Biochemist: The target is the flagellar FliJ protein from Ignavibacteriota: MYSVIIRREVFSKMNAINQHIAAIKQQLNQVLFGLNGINDYNFDEKMELVNQRLLSIKHKREEMLKNYDKSDLQQFNSEFENIIKEINNKFDNMIKERTELKNKFGEELKVKQNEKKLVNYKR

The starting minibinder is: MKKKKRFIYLFLRKYLFLILIDYFFFDSDDDDDIDELKEEFLKNVVLEGIEVLKNDENEDEIYKRFEKLTKEFEKKLKKKKKK

Co-folded model of the target and the binder:
């Protein structure tokens, strides 16, 4: 009887933790989805939604650390590795695309300016 | 200015995500020295962002400034975790 009561409490706690983990993973996927949908027309709106979701995830993490033992939670760290890496890679790609796009337009403008200089010299 | 501000926001949001998520998801490394490194890094990113807004730098120059901060942070973090 005593061991049955302990098993029920452990099962109920782990079930609650798993539900919270699933909810956080869904919110992280929505962050990635929001980032993937960003363009020049919706940038401000989408980045604000991403910010609100990140704050929500932060608050949920704080609640879990308050309500559960750290040792019970740490076993789930590996479940977030892939989505965290994907979000980080998405930020890096967004940054790289803006850098590469600007450099490409800058080189094209520079070539056109050099052509203009050459024409002026011959005149 | 709007495009430059958005570019800087991408870096700030990326670094905030890296610090908050790494810290939030039950990081087994509860070392005060590592928390101090993360706070110093975030402070430096904010200060660097302010300087970039004051200066007339292109995106390549901005990228290199933030990449330098990231590499220095990663080097310090790797050194601390090996101890």
């Amino acid at each position: 009887m005593y061991s049955v009561i302990i098993r029920r409490e452990v099962f109920s706690k782990m079930n609650a933790i798993n539900q919270h983990i699933a909810a956080i993973k869904q919110q992280l996927n929505q962050v990635l989805f929001g980032l993937n949908g960003i363009n020049d027309y919706n940038f401000d709106e989408k980045m604000e939604l991403v910010n609100q979701r990140l704050l929500s995830i932060k608050h949920k993490r704080e609640e879990m650390l308050k309500n559960y033992d750290k040792s019970d939670l740490q076993q789930f760290n590996s479940e977030f590795e892939n989505i965290i890496k994907e979000i980080n890679n998405k930020f890096d790609n967004m940054i790289k695309e803006r850098t590469e796009l600007k450099n490409k337009f800058g080189e094209e403008l520079k070539v056109k300016q050099n052509e203009k200089k050459l024409v002026n010299y011959k005149r | 200015m709007k495009k430059k501000k958005r570019f800087i926001y991408l870096f700030l949001r990326k670094y905030l995500f890296l610090i908050l998520i790494d810290y939030f998801f039950f990081d087994s490394d509860d070392d005060d020295d590592i928390d101090e490194l993360k706070e110093e890094f975030l402070k430096n990113v904010v200060l660097e962002g302010i300087e970039v807004l004051k200066n007339d730098e292109n995106e390549d120059e901005i990228y290199k400034r933030f990449e330098k901060l990231t590499k220095e942070f990663e080097k310090k973090l790797k050194k601390k975790k090996k101890k």

All structures and binding effects discussed here are inferred by computation, not measured.

What does Leu18→Val/Phe26→Tyr/Glu59→Leu/Asp60→Pro do to the binder?

Structural biologist: It is predicted to be harmless, but no help. Neither version settles reliably on the target, so there are no contacts to interpret, and the starting design stays.

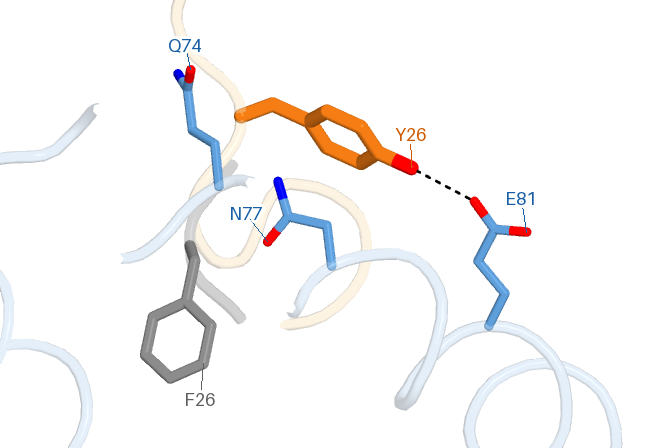
Binder Phe26→Tyr near target Gln74, Asn77 and Glu81, with the old binder overlaid on the new pose, the old side chain gray, the new orange and target residues blue. The close-ups each come from a single predicted structure, whose polar contacts are dashed; the description keeps to bonds found in a majority of the models.

Biochemist: And Arg6→Leu?

Structural biologist: Predicted binding is about the same. Removing this charge from the binder's first helix leaves its placement uncertain, so the mutation is dropped.

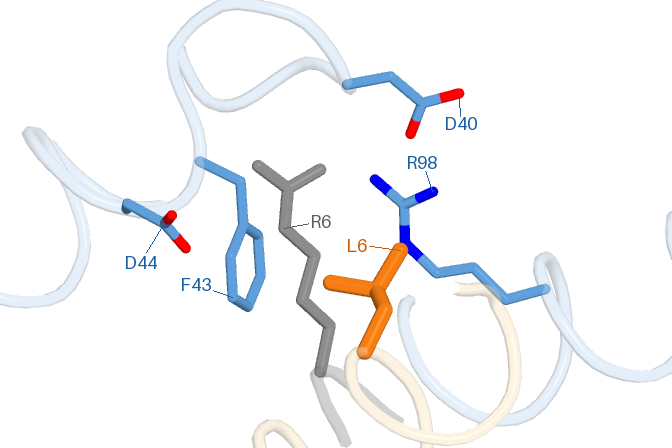
Binder Arg6→Leu with target Asp40, Phe43, Asp44 and Arg98.

Biochemist: What about Tyr9→Thr?

Structural biologist: That is a better predicted binder, and becomes the best design so far. A well-defined complex appears, with Thr9, in the first helix, resting against target Phe43 and Met47. Perhaps the smaller side chain lets the helix approach a greasy patch where tyrosine was too bulky.

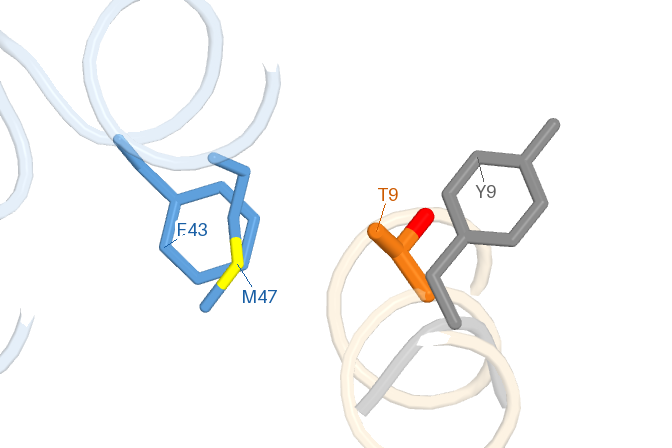
Binder Tyr9→Thr with target Phe43 and Met47.

Biochemist: With Thr9 in place, how does Phe7→Met/Phe17→Glu/Phe25→Lys fare?

Structural biologist: It is predicted to be very harmful, and the docking becomes unreliable. Binder Phe7 lay against target Ile95, Arg98 and Thr99; Phe17 against target Leu54, Ile84, Ile87, Asn88 and Phe91; and Phe25 against a patch including target Ile24, Ile57 and Phe80. Putting charges on such largely hydrophobic surfaces is probably costly, though no mutation is isolated.

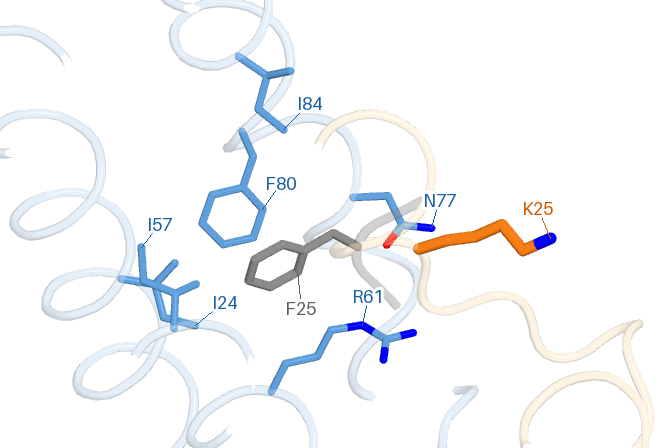
Binder Phe25→Lys with target Ile24, Ile57, Arg61, Phe80 and Ile84.

Biochemist: Phe24→Leu?

Structural biologist: The change is predicted to be harmless, and is not kept. Binder Phe24 only grazes target Asn77, and leucine just brushes that residue and target Arg61, so little seems at stake.

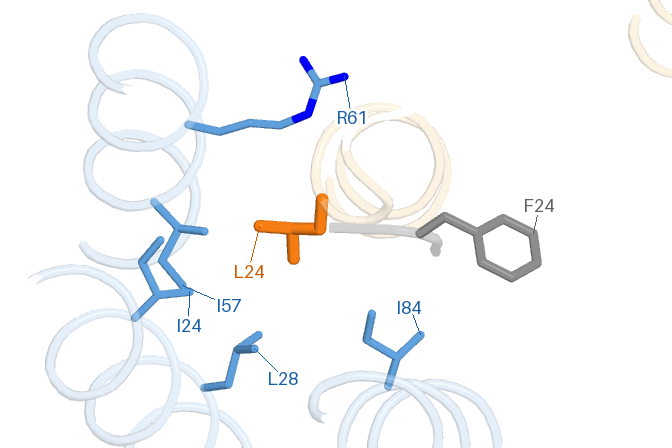
Binder Phe24→Leu near target Ile24, Ile57 and Arg61, with the old binder overlaid on the new pose.

Biochemist: What happens with Arg6→Gln?

Structural biologist: This mutant is a poorer predicted binder. Binder Arg6 forms a salt bridge with target Asp44 and a hydrogen bond to the backbone of target Asp40. Neutral glutamine retains only the packing on target Phe43. The positive charge appears useful once the binder is docked, which it was not when leucine was tried.

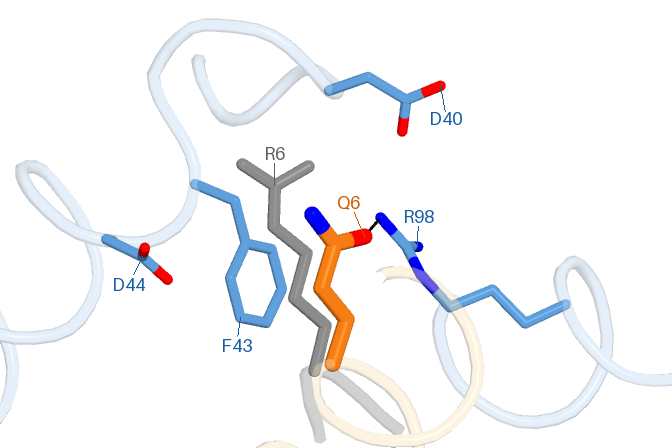
Binder Arg6→Gln with target Asp40, Phe43, Asp44 and Arg98.

Biochemist: And Phe24→Leu/Phe25→Leu/Asp27→Pro?

Structural biologist: Together they are predicted to be harmful. Binder Leu24 remains peripheral, while Leu25 gives up the ring's hydrophobic packing and its backbone hydrogen bond to target Arg61. In the loop, Pro27 still hydrogen-bonds to target Gln74 through its backbone, but binder Asp30 loses its salt bridge to target Lys70. Either Leu25 or the rigid proline could be responsible.

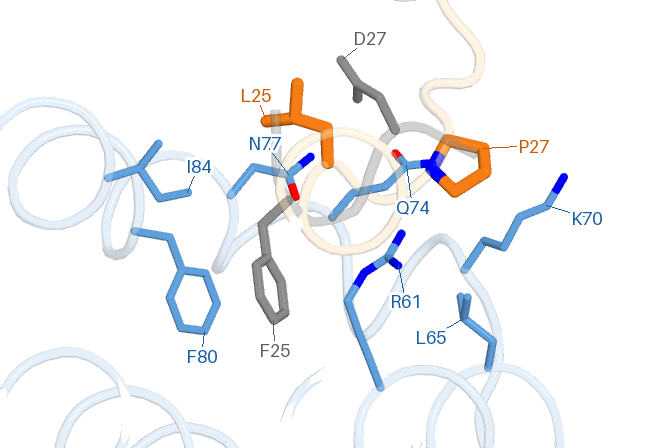
Binder Phe25→Leu/Asp27→Pro with target Arg61, Lys70, Gln74, Phe80 and Ile84.

Biochemist: How about Arg6→Ser/Phe17→Tyr/Glu59→Arg?

Structural biologist: It is a much poorer predicted binder, with no dependable placement. Serine cannot replace the salt bridge to target Asp44, and tyrosine brings a hydroxyl to the mostly nonpolar site of binder Phe17. Position 59, in the third helix, also turns positive near target Arg98. All could contribute.

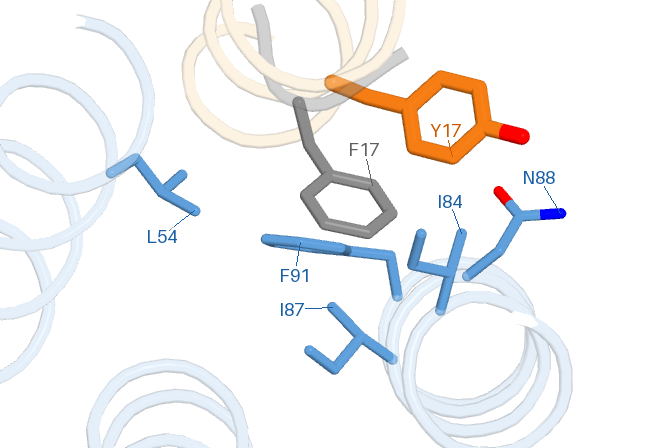
Binder Phe17→Tyr near target Leu54, Ile84, Ile87 and Phe91, with the mutant overlaid on the earlier pose.

Biochemist: What of Phe7→Tyr/Phe11→Tyr/Phe26→Ile/Asp60→Ala?

Structural biologist: That set is predicted to be severely harmful, leaving no trustworthy complex. Binder Phe7 and Phe11 both touched target Ile95, where hydroxyls may be unwelcome. Loop residue Phe26 lay across a patch including target Leu65, Leu73 and Phe80, whereas binder Asp60 hardly reached the target. The blame cannot be apportioned.

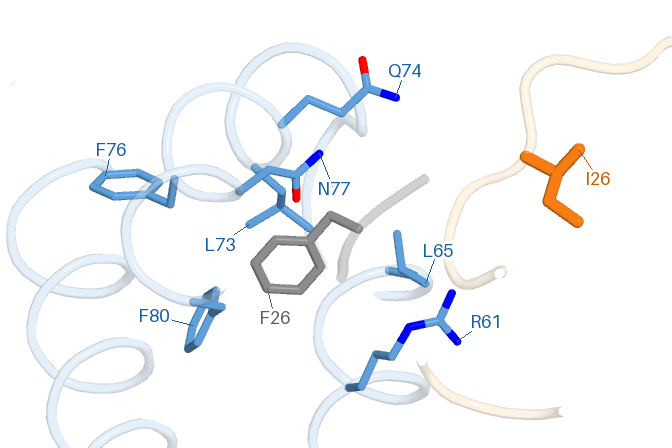
Binder Phe26→Ile near target Leu65, Leu73 and Phe80, with the mutant overlaid on the earlier pose.

Biochemist: Phe7→Trp/Phe17→Leu/Glu59→Tyr/Lys64→Val?

Structural biologist: This is a far poorer predicted binder, again without a clear docking. Binder Glu59 and Lys64 had little or no target contact, so suspicion falls on the phenylalanines. Tryptophan may crowd target Ile95, and leucine may underfill the site beside target Phe91.

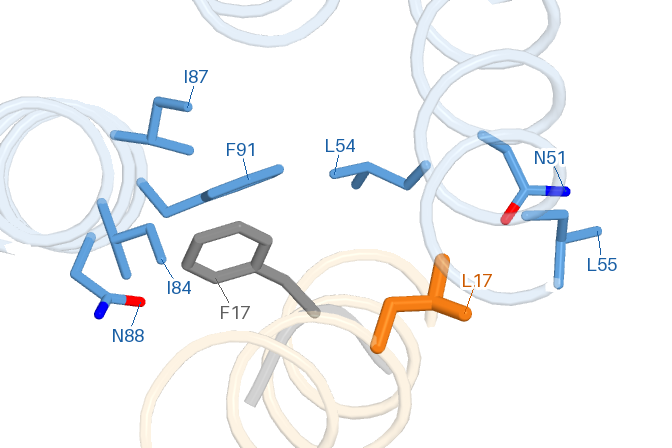
Binder Phe17→Leu with target Leu54, Ile84, Ile87 and Phe91.

Biochemist: What comes of Arg6→Glu/Leu10→Ala/Leu20→Met?

Structural biologist: The combination is predicted to be harmful, and the binder's position becomes uncertain. Glutamate would be expected to repel target Asp44, while alanine offers little to cover target Phe43, Met47, Met94 and Ile95 as binder Leu10 did. Binder Leu20 leaned on target Lys58; methionine's own effect is unknown.

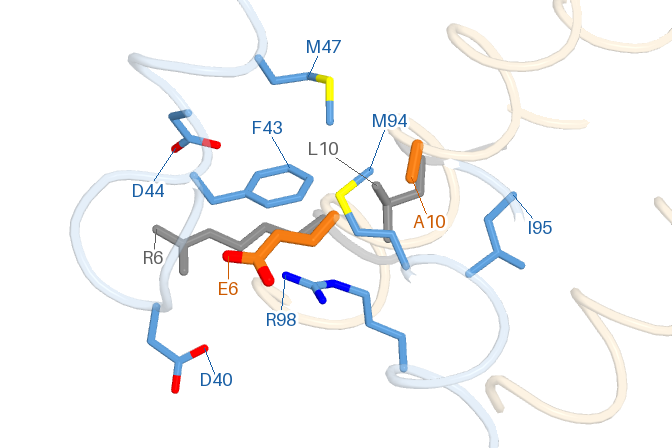
Binder Arg6→Glu/Leu10→Ala with target Phe43, Asp44, Met47, Met94 and Ile95.

Biochemist: And Leu10→Ile?

Structural biologist: It is predicted to be helpful, and joins Thr9 in the best design so far. Isoleucine keeps leucine's partners and also reaches target Arg98. Binder Arg13 gains a salt bridge to target Glu48 and a hydrogen bond to the backbone of target Met47. Similar bulk, branched differently, may seat the helix better.

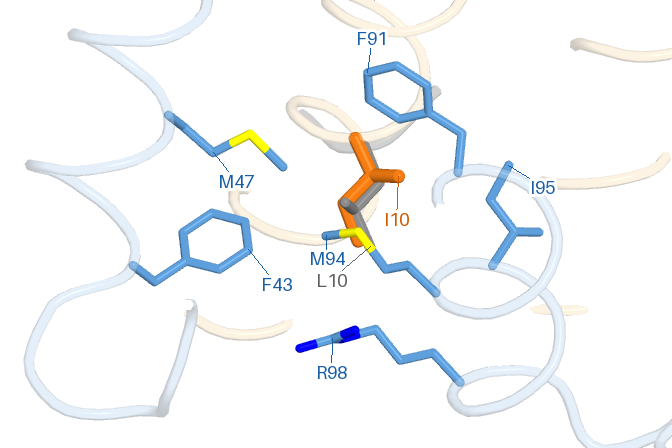
Binder Leu10→Ile with target Phe43, Met47, Met94, Ile95 and Arg98.

Biochemist: From there, what does Lys14→Leu/Phe17→Trp/Leu18→Ile/Asp29→Glu do?

Structural biologist: It gives a much poorer predicted binder that no longer docks convincingly. Binder Lys14 lay on target Phe91 and paired with target Asp92, a salt bridge leucine cannot make. Tryptophan may be too large for the Phe17 site. Binder positions 18 and 29 had little or no contact to lose.

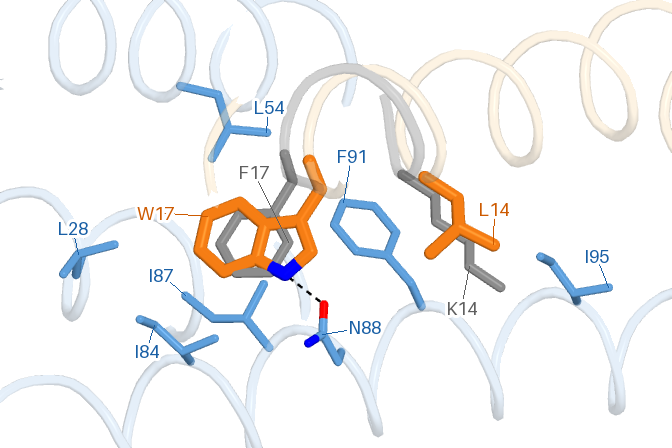
Binder Lys14→Leu/Phe17→Trp with target Leu54, Ile84, Ile87 and Phe91.

Biochemist: Phe7→Leu/Asp31→Glu/Ile50→Lys?

Structural biologist: These are predicted to be harmless, and are not adopted. Binder Leu7 holds target Ile95 but not Arg98, and binder positions 31 and 50 make no lasting target contact. Binder Arg6 loses its salt bridge without evident cost, so that pairing is not always decisive.

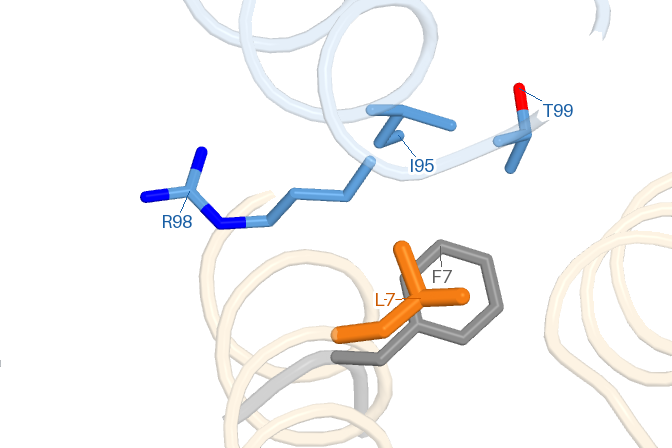
Binder Phe7→Leu with target Ile95, Arg98 and Thr99.

Biochemist: How does Arg13→Leu/Phe25→Leu/Ser28→Ala fare?

Structural biologist: It is a better predicted binder, and all three mutations enter the best design so far. Binder Leu13 gives up arginine's salt bridge and hydrogen bond, but adds target Val50 to its packing on Met47, Asn51 and Phe91, a surface that plausibly suits a nonpolar residue. Binder Leu25 loses target Ile24 yet keeps Phe80 and the backbone bond to Arg61, so leucine is acceptable in this setting. Binder Ala28 only skims the target. No single mutation can take the credit.

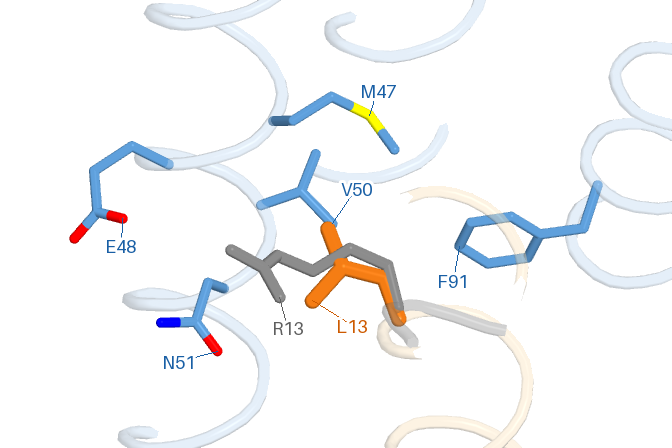
Binder Arg13→Leu with target Met47, Glu48, Val50, Asn51 and Phe91.

Biochemist: What about Lys14→Ser/Leu16→Tyr/Phe24→Leu/Glu59→Leu?

Structural biologist: The mutant is a poorer predicted binder. Binder Tyr16 extends from target Leu54 to Leu55, Leu59 settles on target Arg98, and Leu24 stays marginal. However, Ser14 loses the salt bridge to target Asp92, binder Leu13 leaves target Val50, and binder Asp30 parts from target Arg61. Those losses may outweigh the added packing.

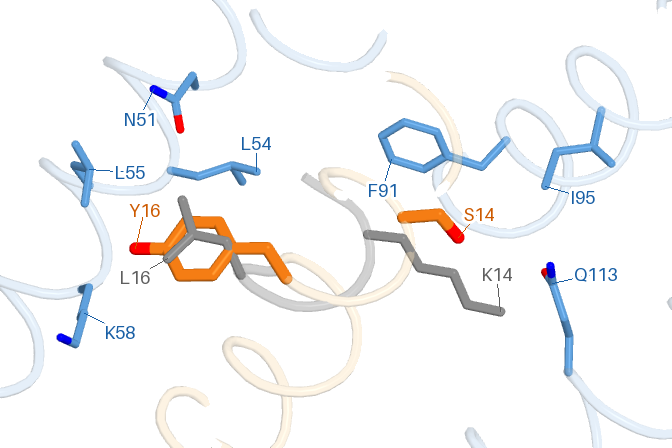
Binder Lys14→Ser/Leu16→Tyr with target Leu54, Leu55 and Phe91.

Biochemist: And Phe7→Leu/Leu12→Tyr/Ile21→Thr/Phe26→Ser?

Structural biologist: This set is predicted to be helpful, and is carried forward. Binder Leu7 keeps only target Ile95, Thr21 keeps only target Ile84, and Ser26 surrenders the ring's broad packing, while Tyr12 just grazes target Asn51. Meanwhile, binder Leu20 gains target Leu54, and the backbone of binder Phe24 hydrogen-bonds to target Asn77. Smaller side chains might let the helix reseat, but the contacts do not really explain the gain.

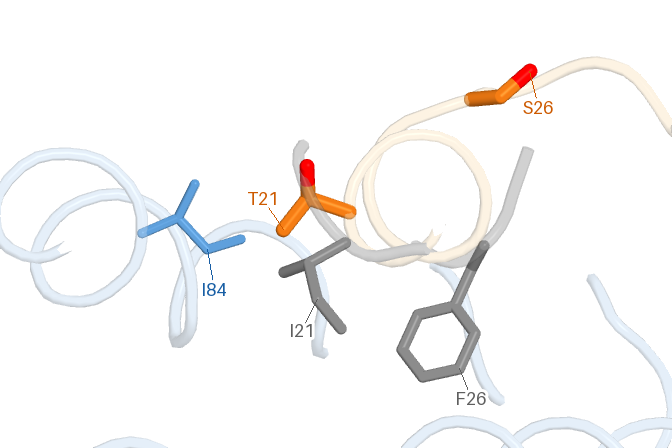
Binder Ile21→Thr/Phe26→Ser near target Ile84, with the old binder overlaid on the new pose.

Biochemist: Which design is best overall?

Structural biologist: That last mutant, a far better predicted binder than the start, with a confidently modelled interface. It carries Phe7→Leu/Tyr9→Thr/Leu10→Ile/Leu12→Tyr/Arg13→Leu/Ile21→Thr/Phe25→Leu/Phe26→Ser/Ser28→Ala.

Its sequence is: MKKKKRLITIFYLKYLFLILTDYFLSDADDDDDIDELKEEFLKNVVLEGIEVLKNDENEDEIYKRFEKLTKEFEKKLKKKKKK

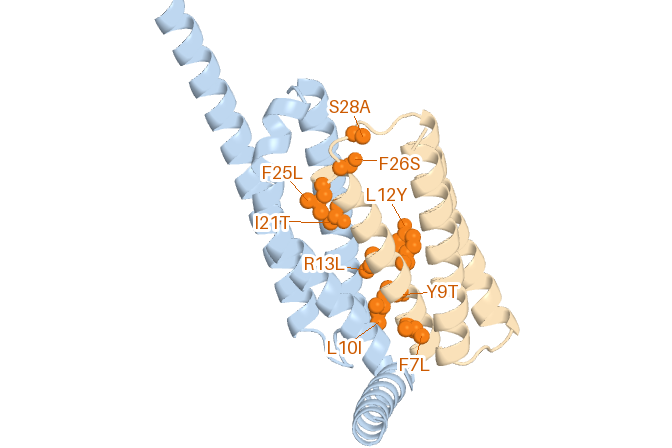
The whole final complex, with the target pale blue, the binder pale orange and side chains that differ from the start as orange spheres.

Biochemist: So what does this target want from a binder?

Structural biologist: The predictions favor a largely hydrophobic face on the first helix. Small Thr9 and branched Ile10 suit the area around target Met47, and each helps as a single mutation. Binder Leu7 and Phe11 cover target Ile95, Leu13 meets target Val50 and Phe91, and Leu16 and Leu20 cover target Leu54. Binder Phe17 sits centrally, among target Leu54, Ile84, Ile87 and Phe91. Every mutant replacing it fares much worse in prediction, although each carries other changes too.

Alongside that face, the predictions favor positive charges at binder positions 6 and 14, opposite target Asp44 and Asp92. The binder's loop adds polar contacts with target Lys70 and Gln74, while Tyr63 in its third helix rests on target Ile95 and Leu101. Large rings are not needed at binder positions 7, 25 or 26. The changes to avoid appear to be charging the central hydrophobic face, replacing Phe17, removing those positive charges, and putting a bulky ring at position 9 or a tiny side chain at position 10.